The target is a lipocalin-like domain-containing protein from Sphingobacterium.

Target sequence: MVLLLLVACCAKVSAQEIDAAGLIGVWKLERSGFIEEGKEVIKDFDACRLSRNFVFRSDNTVDYTYYEGNLDTCYVAEVETYQWRLEGDTLMLDSRGYFGYYLLQMDEKGNLRMEAVKEESTATGDEMLDKMLNTVHFDVYRKQSKPVSCADCRVVLKL

Starting minibinder sequence: NLIDIFEEMLEEEGDENDPEVREQREAARRLIKFTKKEKKEAGGNASKKTLDLVRELVMKLLWYFPDFVDPHISGSQVPDLVEEYLNN

Structure prediction before any mutation:
Amino acid sequence: MVLLLLVACCAKVSAQEIDAAGLIGVWKLERSGFIEEGKEVIKDFDACRLSRNFVFRSDNTVDYTYYEGNLDTCYVAEVETYQWRLEGDTLMLDSRGYFGYYLLQMDEKGNLRMEAVKEESTATGDEMLDKMLNTVHFDVYRKQSKPVSCADCRVVLKL
Amino acid sequence: NLIDIFEEMLEEEGDENDPEVREQREAARRLIKFTKKEKKEAGGNASKKTLDLVRELVMKLLWYFPDFVDPHISGSQVPDLVEEYLNN
């Protein structure tokens, strides 16, 4: 009985615990999607958009490099800097006083899943808009040892 | 402003035979209509609830239809664009 309890405790801690030190580093977008009516829909991103990445730093800053375009014309639309804080498995990103909350989990491949925390929203009364409001956005990121670049892309400057 | 950006997106050429293009455009039209209604009702002083709802809708449009929205708006711009429109 004691051994089963220890295994359950270790498995629970291992499966649910993401610490701040483990978050530090470069995380490249592996896939992006949303959950609609209980079903996952994966967005069909090419290598340009899959070059989107977080760089988490120990000074509680994080940069998000927002690649846009396509393989033939791929550019960085923006690099946005947030302040980040992790409480349990909930990540908070602060952009000039606007907070985003994300539930973090490790998947079976060791990738980081970020799922937007859904807040209760007032219905608009429009069927299409309310369907959109009821979706949950998620991203999956793969940790990198090097800065992210798109080898299969023609990367250009945004002018 | 936010609505001018969406109206420019809708003026761009699109393949009317593509159901996804039709869906993207219809979603944007409905969002414009809803946002204009909220602006009128706010009378220059949008509640936090209204700001949050419209911000969430614009973020959902971005996430649902990134090819449509990404060339015009980044997610980091959304909070300020919404507040500027609703309260101006």
């Amino acid at each position: 009985m004691v051994l089963l309890l220890l295994v359950a405790c270790c498995a629970k801690v291992s499966a649910q615990e993401i610490d701040a030190a483990g978050l530090i580093g470069v995380w490249k977008l592996e896939r992006s999607g949303f959950i609609e009516e209980g079903k996952e829909v994966i967005k069909d991103f090419d290598a340009c958009r899959l070059s989107r990445n977080f760089v988490f730093r120990s000074d509680n800053t994080v940069d998000y490099t927002y690649y846009e375009g396509n393989l033939d014309t791929c550019y960085v639309a923006e690099v946005e800097t947030y302040q980040w804080r992790l409480e349990g498995d909930t990540l908070m990103l602060d952009s000039r006083g606007y907070f985003g909350y994300y539930l973090l989990q490790m998947d079976e491949k060791g990738n980081l899943r970020m799922e937007a925390v859904k807040e209760e929203s007032t219905a608009t009364g429009d069927e299409m808009l309310d369907k959109m409001l009821n979706t949950v956005h998620f991203d999956v990121y793969r940790k990198q040892s090097k800065p992210v670049s798109c080898a299969d892309c023609r990367v250009v400057l945004k002018l | 402003n936010l609505i001018d950006i969406f109206e420019e997106m809708l003026e761009e050429e699109g393949d009317e035979n593509d159901p996804e293009v039709r869906e993207q455009r219809e979603a944007a039209r409905r969002l414009i209509k809803f946002t204009k209604k909220e602006k009128k009702e706010a009378g220059g002083n949008a509640s936090k609830k209204t700001l949050d709802l419209v911000r969430e809708l614009v973020m959902k449009l971005l996430w649902y239809f990134p090819d449509f929205v990404d060339p015009h708006i980044s997610g980091s711009q959304v909070p300020d664009l919404v507040e500027e429109y609703l309260n101006n």

All structures and outcomes here come from comparing computed predictions, not from measurement.

The first mutant combines K49→E and K60→E in binder helix 3. K49 only grazes target T122, while K60 rests against target M132 and L133 and hydrogen-bonds to the T135 backbone. The variant is predicted to bind about as well as the starting design, which remains the baseline. E49 has no lasting contact, and E60 keeps M132 while forming a salt bridge with target K118 and a hydrogen bond to H137. These may offset the losses, which include a hydrogen bond from binder Y64 to target E36.

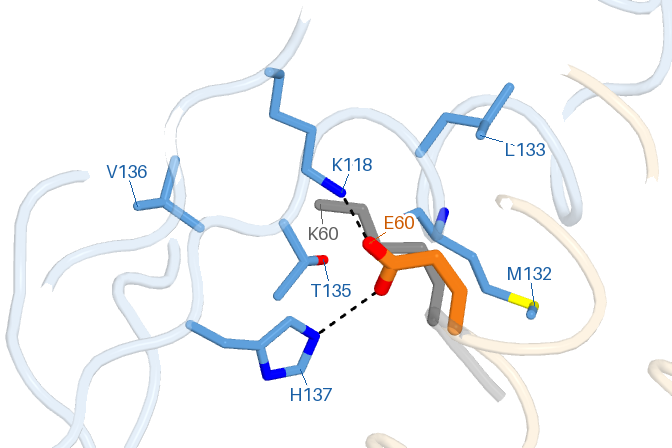
K60→E, with the old side chain gray, the new one orange, and target residues including K118, M132, T135 and H137 blue. Here and below, any dashes link polar atoms that lie close in one sampled model; the text counts only contacts that most of the models share.

The next mutant pairs L57→M in helix 3 with S76→N in helix 5. L57 contacts target L129 and L133, and S76 hydrogen-bonds to target E78. For predicted binding, the pair is detrimental and is not retained. M57 reaches target T124 as well, whereas N76 lies against target E78 and E80 without the hydrogen bond. That missing bond may matter, but the effects of the substitutions cannot be separated.

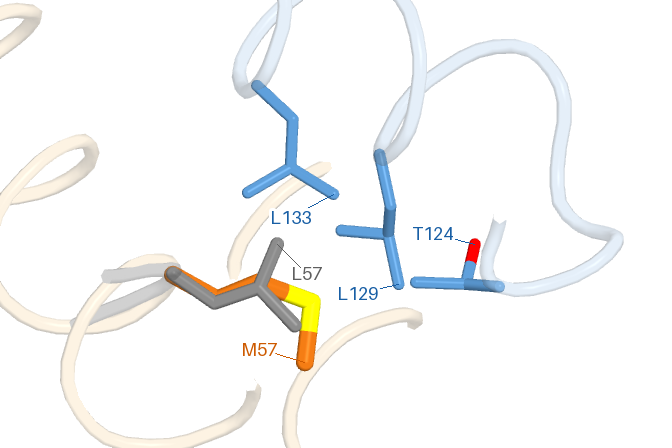
L57→M beside target T124, L129 and L133.

L57→V and L61→P both alter helix 3, where L57 meets target L129 and L133 and L61 meets target M132. The resulting binder is a comparable hit in the prediction, and the baseline stands. V57 and P61 keep the same partners, and binder L31 and F65 now touch target L129 and M132, respectively. Preserved hydrophobic coverage may explain the tolerance, although proline usually strains a helix.

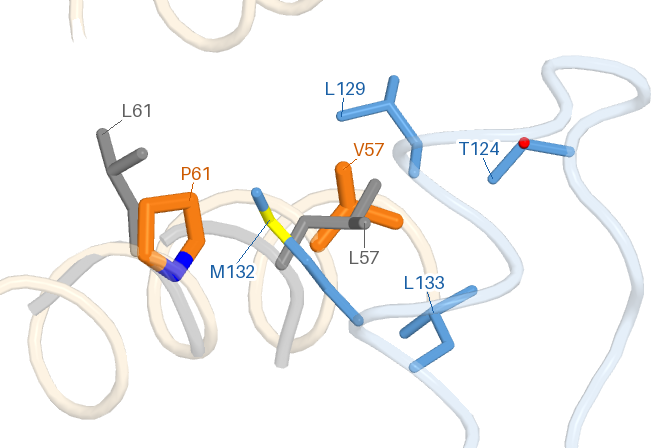
L57→V and L61→P with target T124, L129, M132 and L133.

Y64→Q replaces a helix 3 tyrosine that sits against target F34, M132 and T135 and hydrogen-bonds to target E36 and, through its backbone, K43. The substitution is a predicted gain for binding and enters the baseline. Q64 still touches target F34 and now hydrogen-bonds to T135 and the M132 backbone. A flexible amide seems to suit these polar groups better than a ring does. Binder R55 and E83 lose their contacts with target Y98, suggesting that these are dispensable.

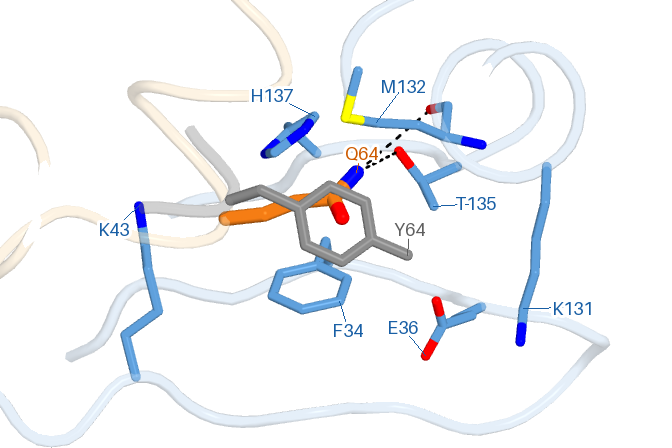
Y64→Q among target F34, E36, K43, M132 and T135.

E26→G in helix 2 comes with D70→L in helix 4. E26 leans on target M128, and D70 forms salt bridges with target R49 and R52 close to the like-charged E68. This variant behaves as a compromised binder in the model and is set aside. G26 scarcely reaches M128, and L70 touches target Y66 and E68 but cannot pair with the arginines. Lost charge pairing is a plausible cause, though glycine may also loosen helix 2.

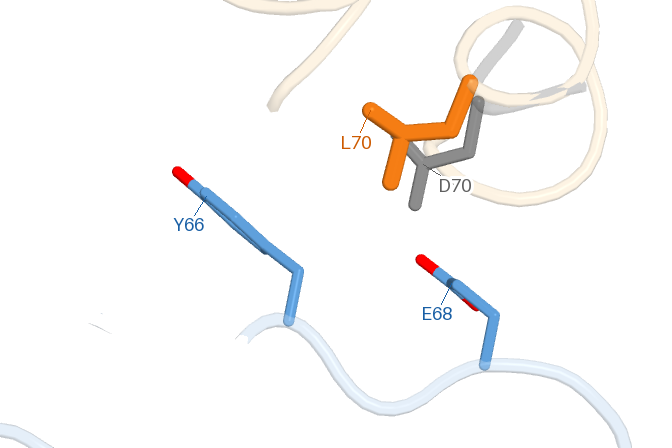
D70→L near target Y66 and E68, with the old binder laid onto the new pose.

R30→Y changes a helix 2 arginine that lies across target D126, M128 and L129 and forms a salt bridge with D126. The computed effect on binding is detrimental, so R30 stays. Y30 touches the same residues but makes no salt bridge, which points to positive charge as the valuable feature here.

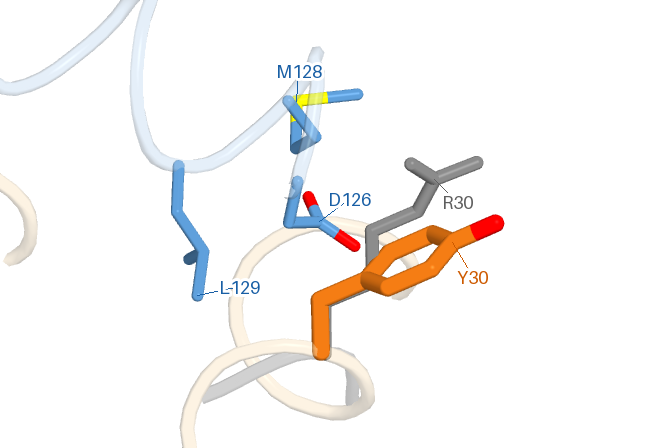
R30→Y against target D126, M128 and L129.

P66→A substitutes a helix 4 proline that contacts target K43 and F45. The binder with A66 is predicted to be comparable to the baseline, which is kept. A66 only brushes target R49, binder D70 loses its salt bridge to that arginine, and binder K60 trades packing against target L133 for a bond to its backbone. The proline's contacts appear to contribute little.

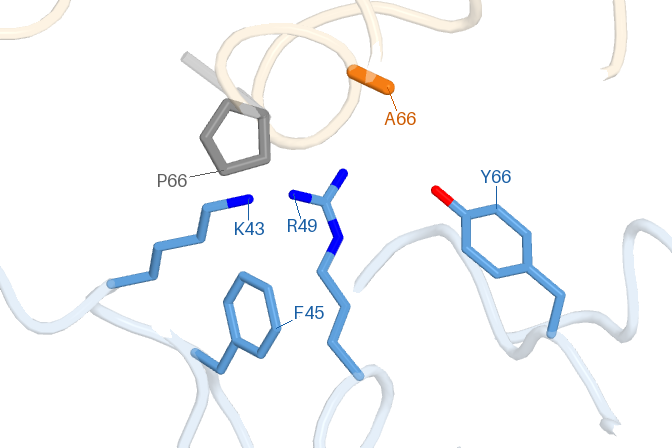
P66→A with target K43, F45, R49 and Y66.

Q64→S shortens the helix 3 side chain that touches target F34 and hydrogen-bonds to M132 and T135. It is a loss for modelled binding, and Q64 is retained. S64 makes only glancing contact with target M132 and H137. Serine is polar but probably too short to reach the glutamine's partners.

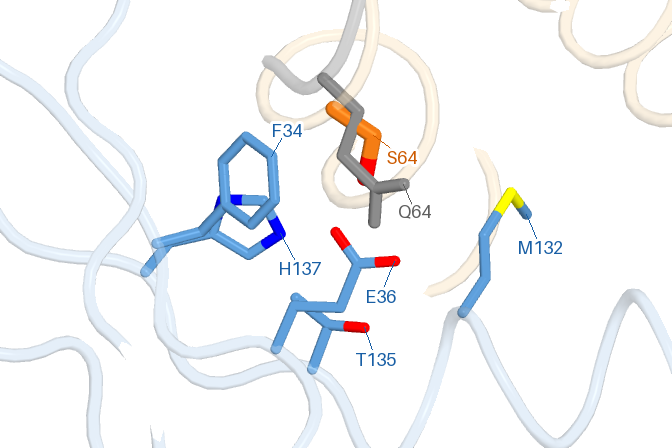
Q64→S near target F34, M132, T135 and H137.

E26→K and Q64→F together change the helix 2 contact with target M128 and the helix 3 contact with target F34, M132 and T135. The variant is expected to be a compromised binder and is not carried forward. K26 still meets M128, and F64 lies against the glutamine's partners without hydrogen-bonding to them. This fits a preference for an amide at position 64, although the charge reversal at 26 may contribute.

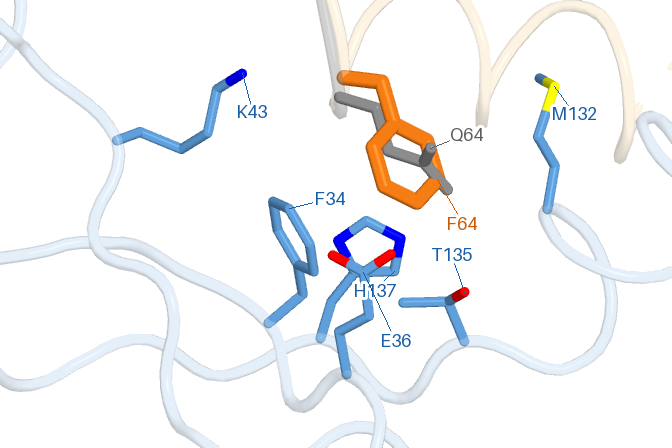
Q64→F among target F34, E36, M132 and T135.

K60→F replaces the helix 3 lysine that runs along target M132, L133 and H137 and bonds to the T135 backbone. For binding to the target, the substitution is predicted to be detrimental, and K60 stays. F60 retains only the packing with M132 and H137, and binder Q64 also loses its hydrogen bond to target T135. A wholly nonpolar ring seems a poor match for this partly polar site.

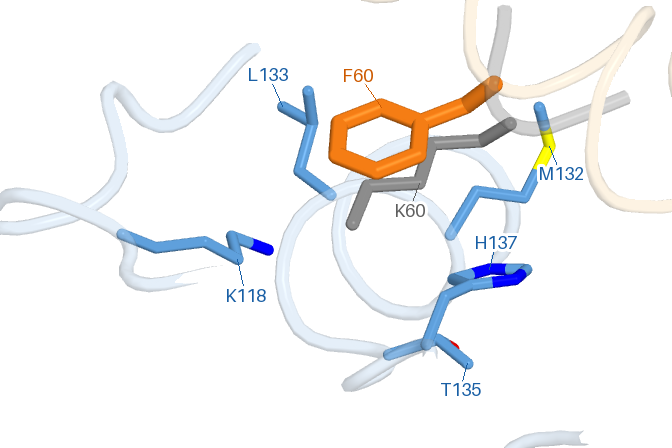
K60→F with target K118, M132, L133, T135 and H137.

D70→E lengthens the helix 4 acid that pairs with target R49 and R52 beside E68. The binder with E70 is a stronger predicted hit and becomes the baseline. E70 preserves the salt bridges and adds a hydrogen bond to target Y66, while remaining near E68. The extra methylene probably lets the carboxylate settle more comfortably among its partners.

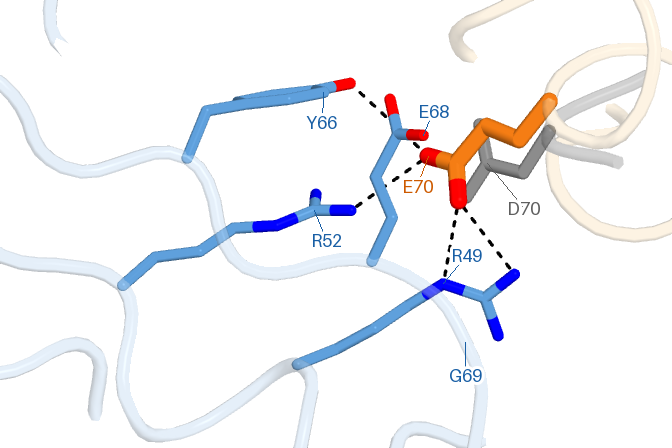
D70→E among target R49, R52, Y66, E68 and G69.

E23→W and A27→G both fall in helix 2. E23 sits near the like-charged target E36, and A27 lightly touches target M128 and L129. The pair is a large predicted loss for binding and is dropped. W23 contacts M128, while G27 remains at the fringe of the interface. The contacts do not explain so large an effect; helix weakening by glycine and crowding by tryptophan are both possible.

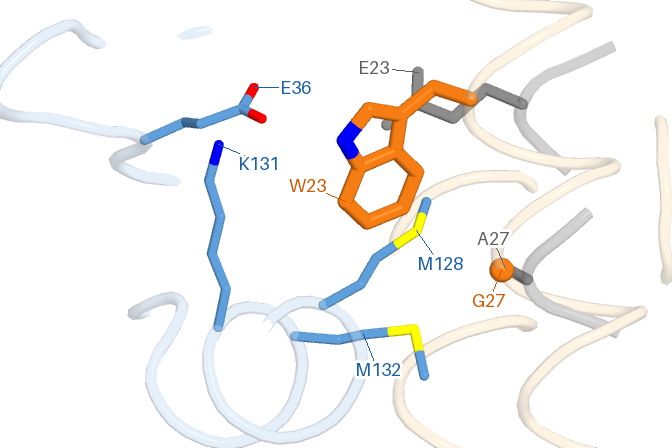
E23→W and A27→G near target E36, M128, K131 and M132.

A27→L in helix 2 is combined with K49→E in helix 3. A27 just reaches target M128 and L129, and K49 has no consistent partner. The variant behaves as an improved binder in the prediction, and both substitutions join the baseline. L27 nestles against target M128 and M132, while E49 makes no stable contact. Elsewhere, binder K60 and E70 gain hydrogen bonds to the target backbone at L133 and G69, respectively. Leucine packing against the methionines is the likelier cause, although this mutant does not isolate it.

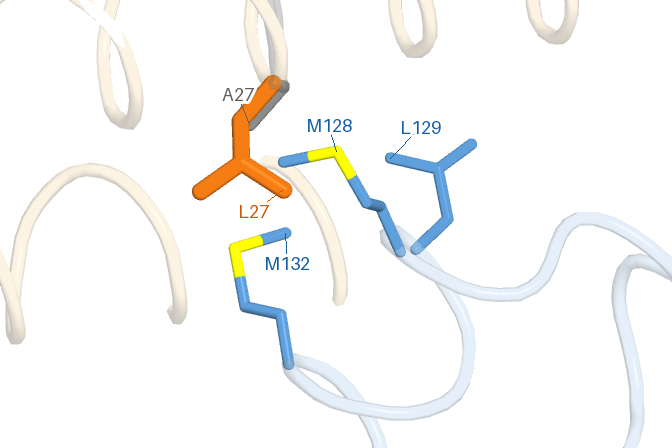
A27→L beside target M128, L129 and M132.

L27→M and L57→R alter leucines in helices 2 and 3. L27 contacts target M128 and M132, and L57 now contacts target T124, M132 and L133. For computed binding, the combination is severely detrimental, and both leucines stay. The mutant cannot be placed reliably on the target, so its contacts are unknown. A charged arginine in a hydrophobic patch seems more likely to be responsible than the conservative change to methionine.

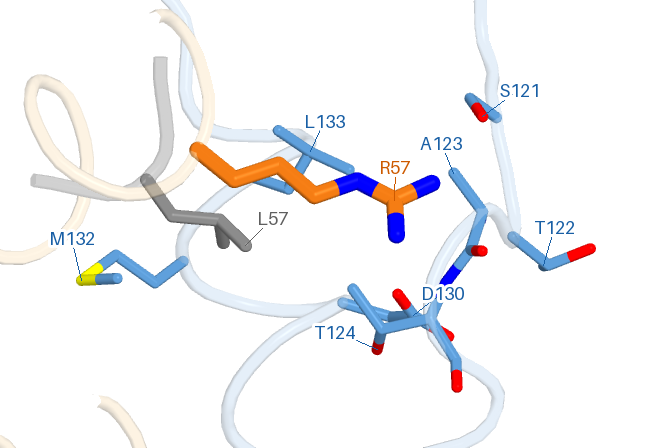
L57→R near target T124, D130, M132 and L133, with the mutant laid onto the earlier design's pose.

L27→E puts an acid in place of the helix 2 leucine that meets target M128 and M132. This binder is a weaker predicted hit than the baseline and is not kept. E27 touches M128 but no longer M132, and binder E70 and G75 lose hydrogen bonds to target G69 and E68, respectively. The methionine surface appears to favor a nonpolar partner.

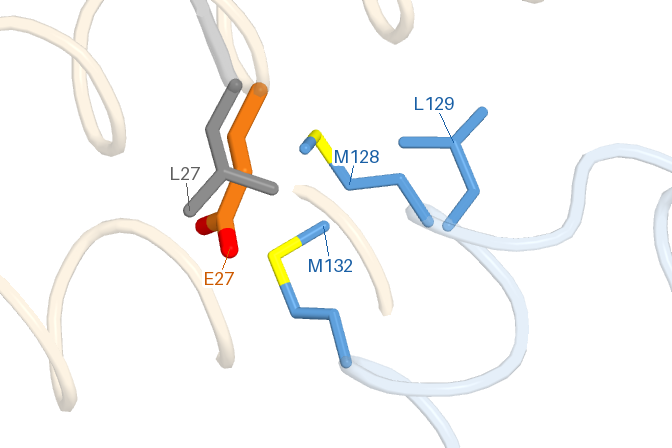
L27→E with target M128, L129 and M132.

K60→Y and W63→Y both lie in helix 3. K60 contacts target M132 and bonds to the backbone of L133 and T135, while the W63 backbone bonds to target K43. The pair is predicted to be binding-neutral, leaving the baseline unchanged. Y63 keeps the backbone bond, and Y60 spreads over target K118, M132, L133 and H137. Broader packing may compensate for the lysine's lost hydrogen bonds in a way phenylalanine does not, though Y63 could also play a part.

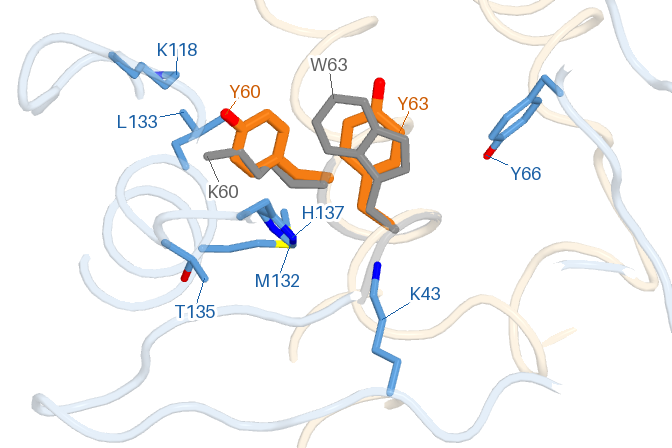
K60→Y and W63→Y among target K43, K118, M132, L133 and H137.

The best design overall carries A27→L, K49→E, Y64→Q and D70→E, and is predicted to bind far better than the starting design.

Final sequence: NLIDIFEEMLEEEGDENDPEVREQRELARRLIKFTKKEKKEAGGNASKETLDLVRELVMKLLWQFPDFVEPHISGSQVPDLVEEYLNN

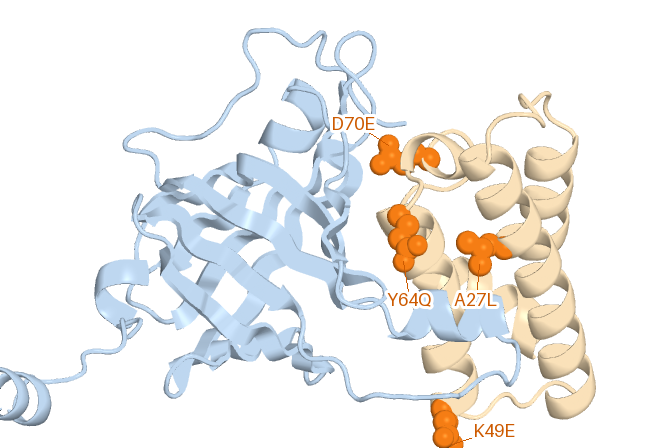
The final complex, with the target pale blue, the binder pale orange, and side chains that differ from the start as orange spheres.

The predictions favor a binder that covers the target's helical M128, L129, M132 and L133 with nonpolar side chains, here supplied by binder L27, F34, L53, L57 and L61. Leucine is the preferred residue at 27, while smaller nonpolar residues at 57 and 61 are tolerated together. Around this patch, the favored binder residues are polar and long enough to reach their partners: arginine at 30 for target D126, glutamine at 64 for target T135, and glutamate at 70 for target R49 and R52. Lysine at 60 bonds to the target backbone, although mutants carrying glutamate or tyrosine there perform comparably, and position 66 accepts alanine.

The predictions disfavor an acid at binder position 27, tyrosine at 30, phenylalanine at 60 and serine at 64. On the less certain evidence of paired substitutions, they also argue against arginine at 57, phenylalanine at 64, removing the acid at 70 and placing glycine in helix 2.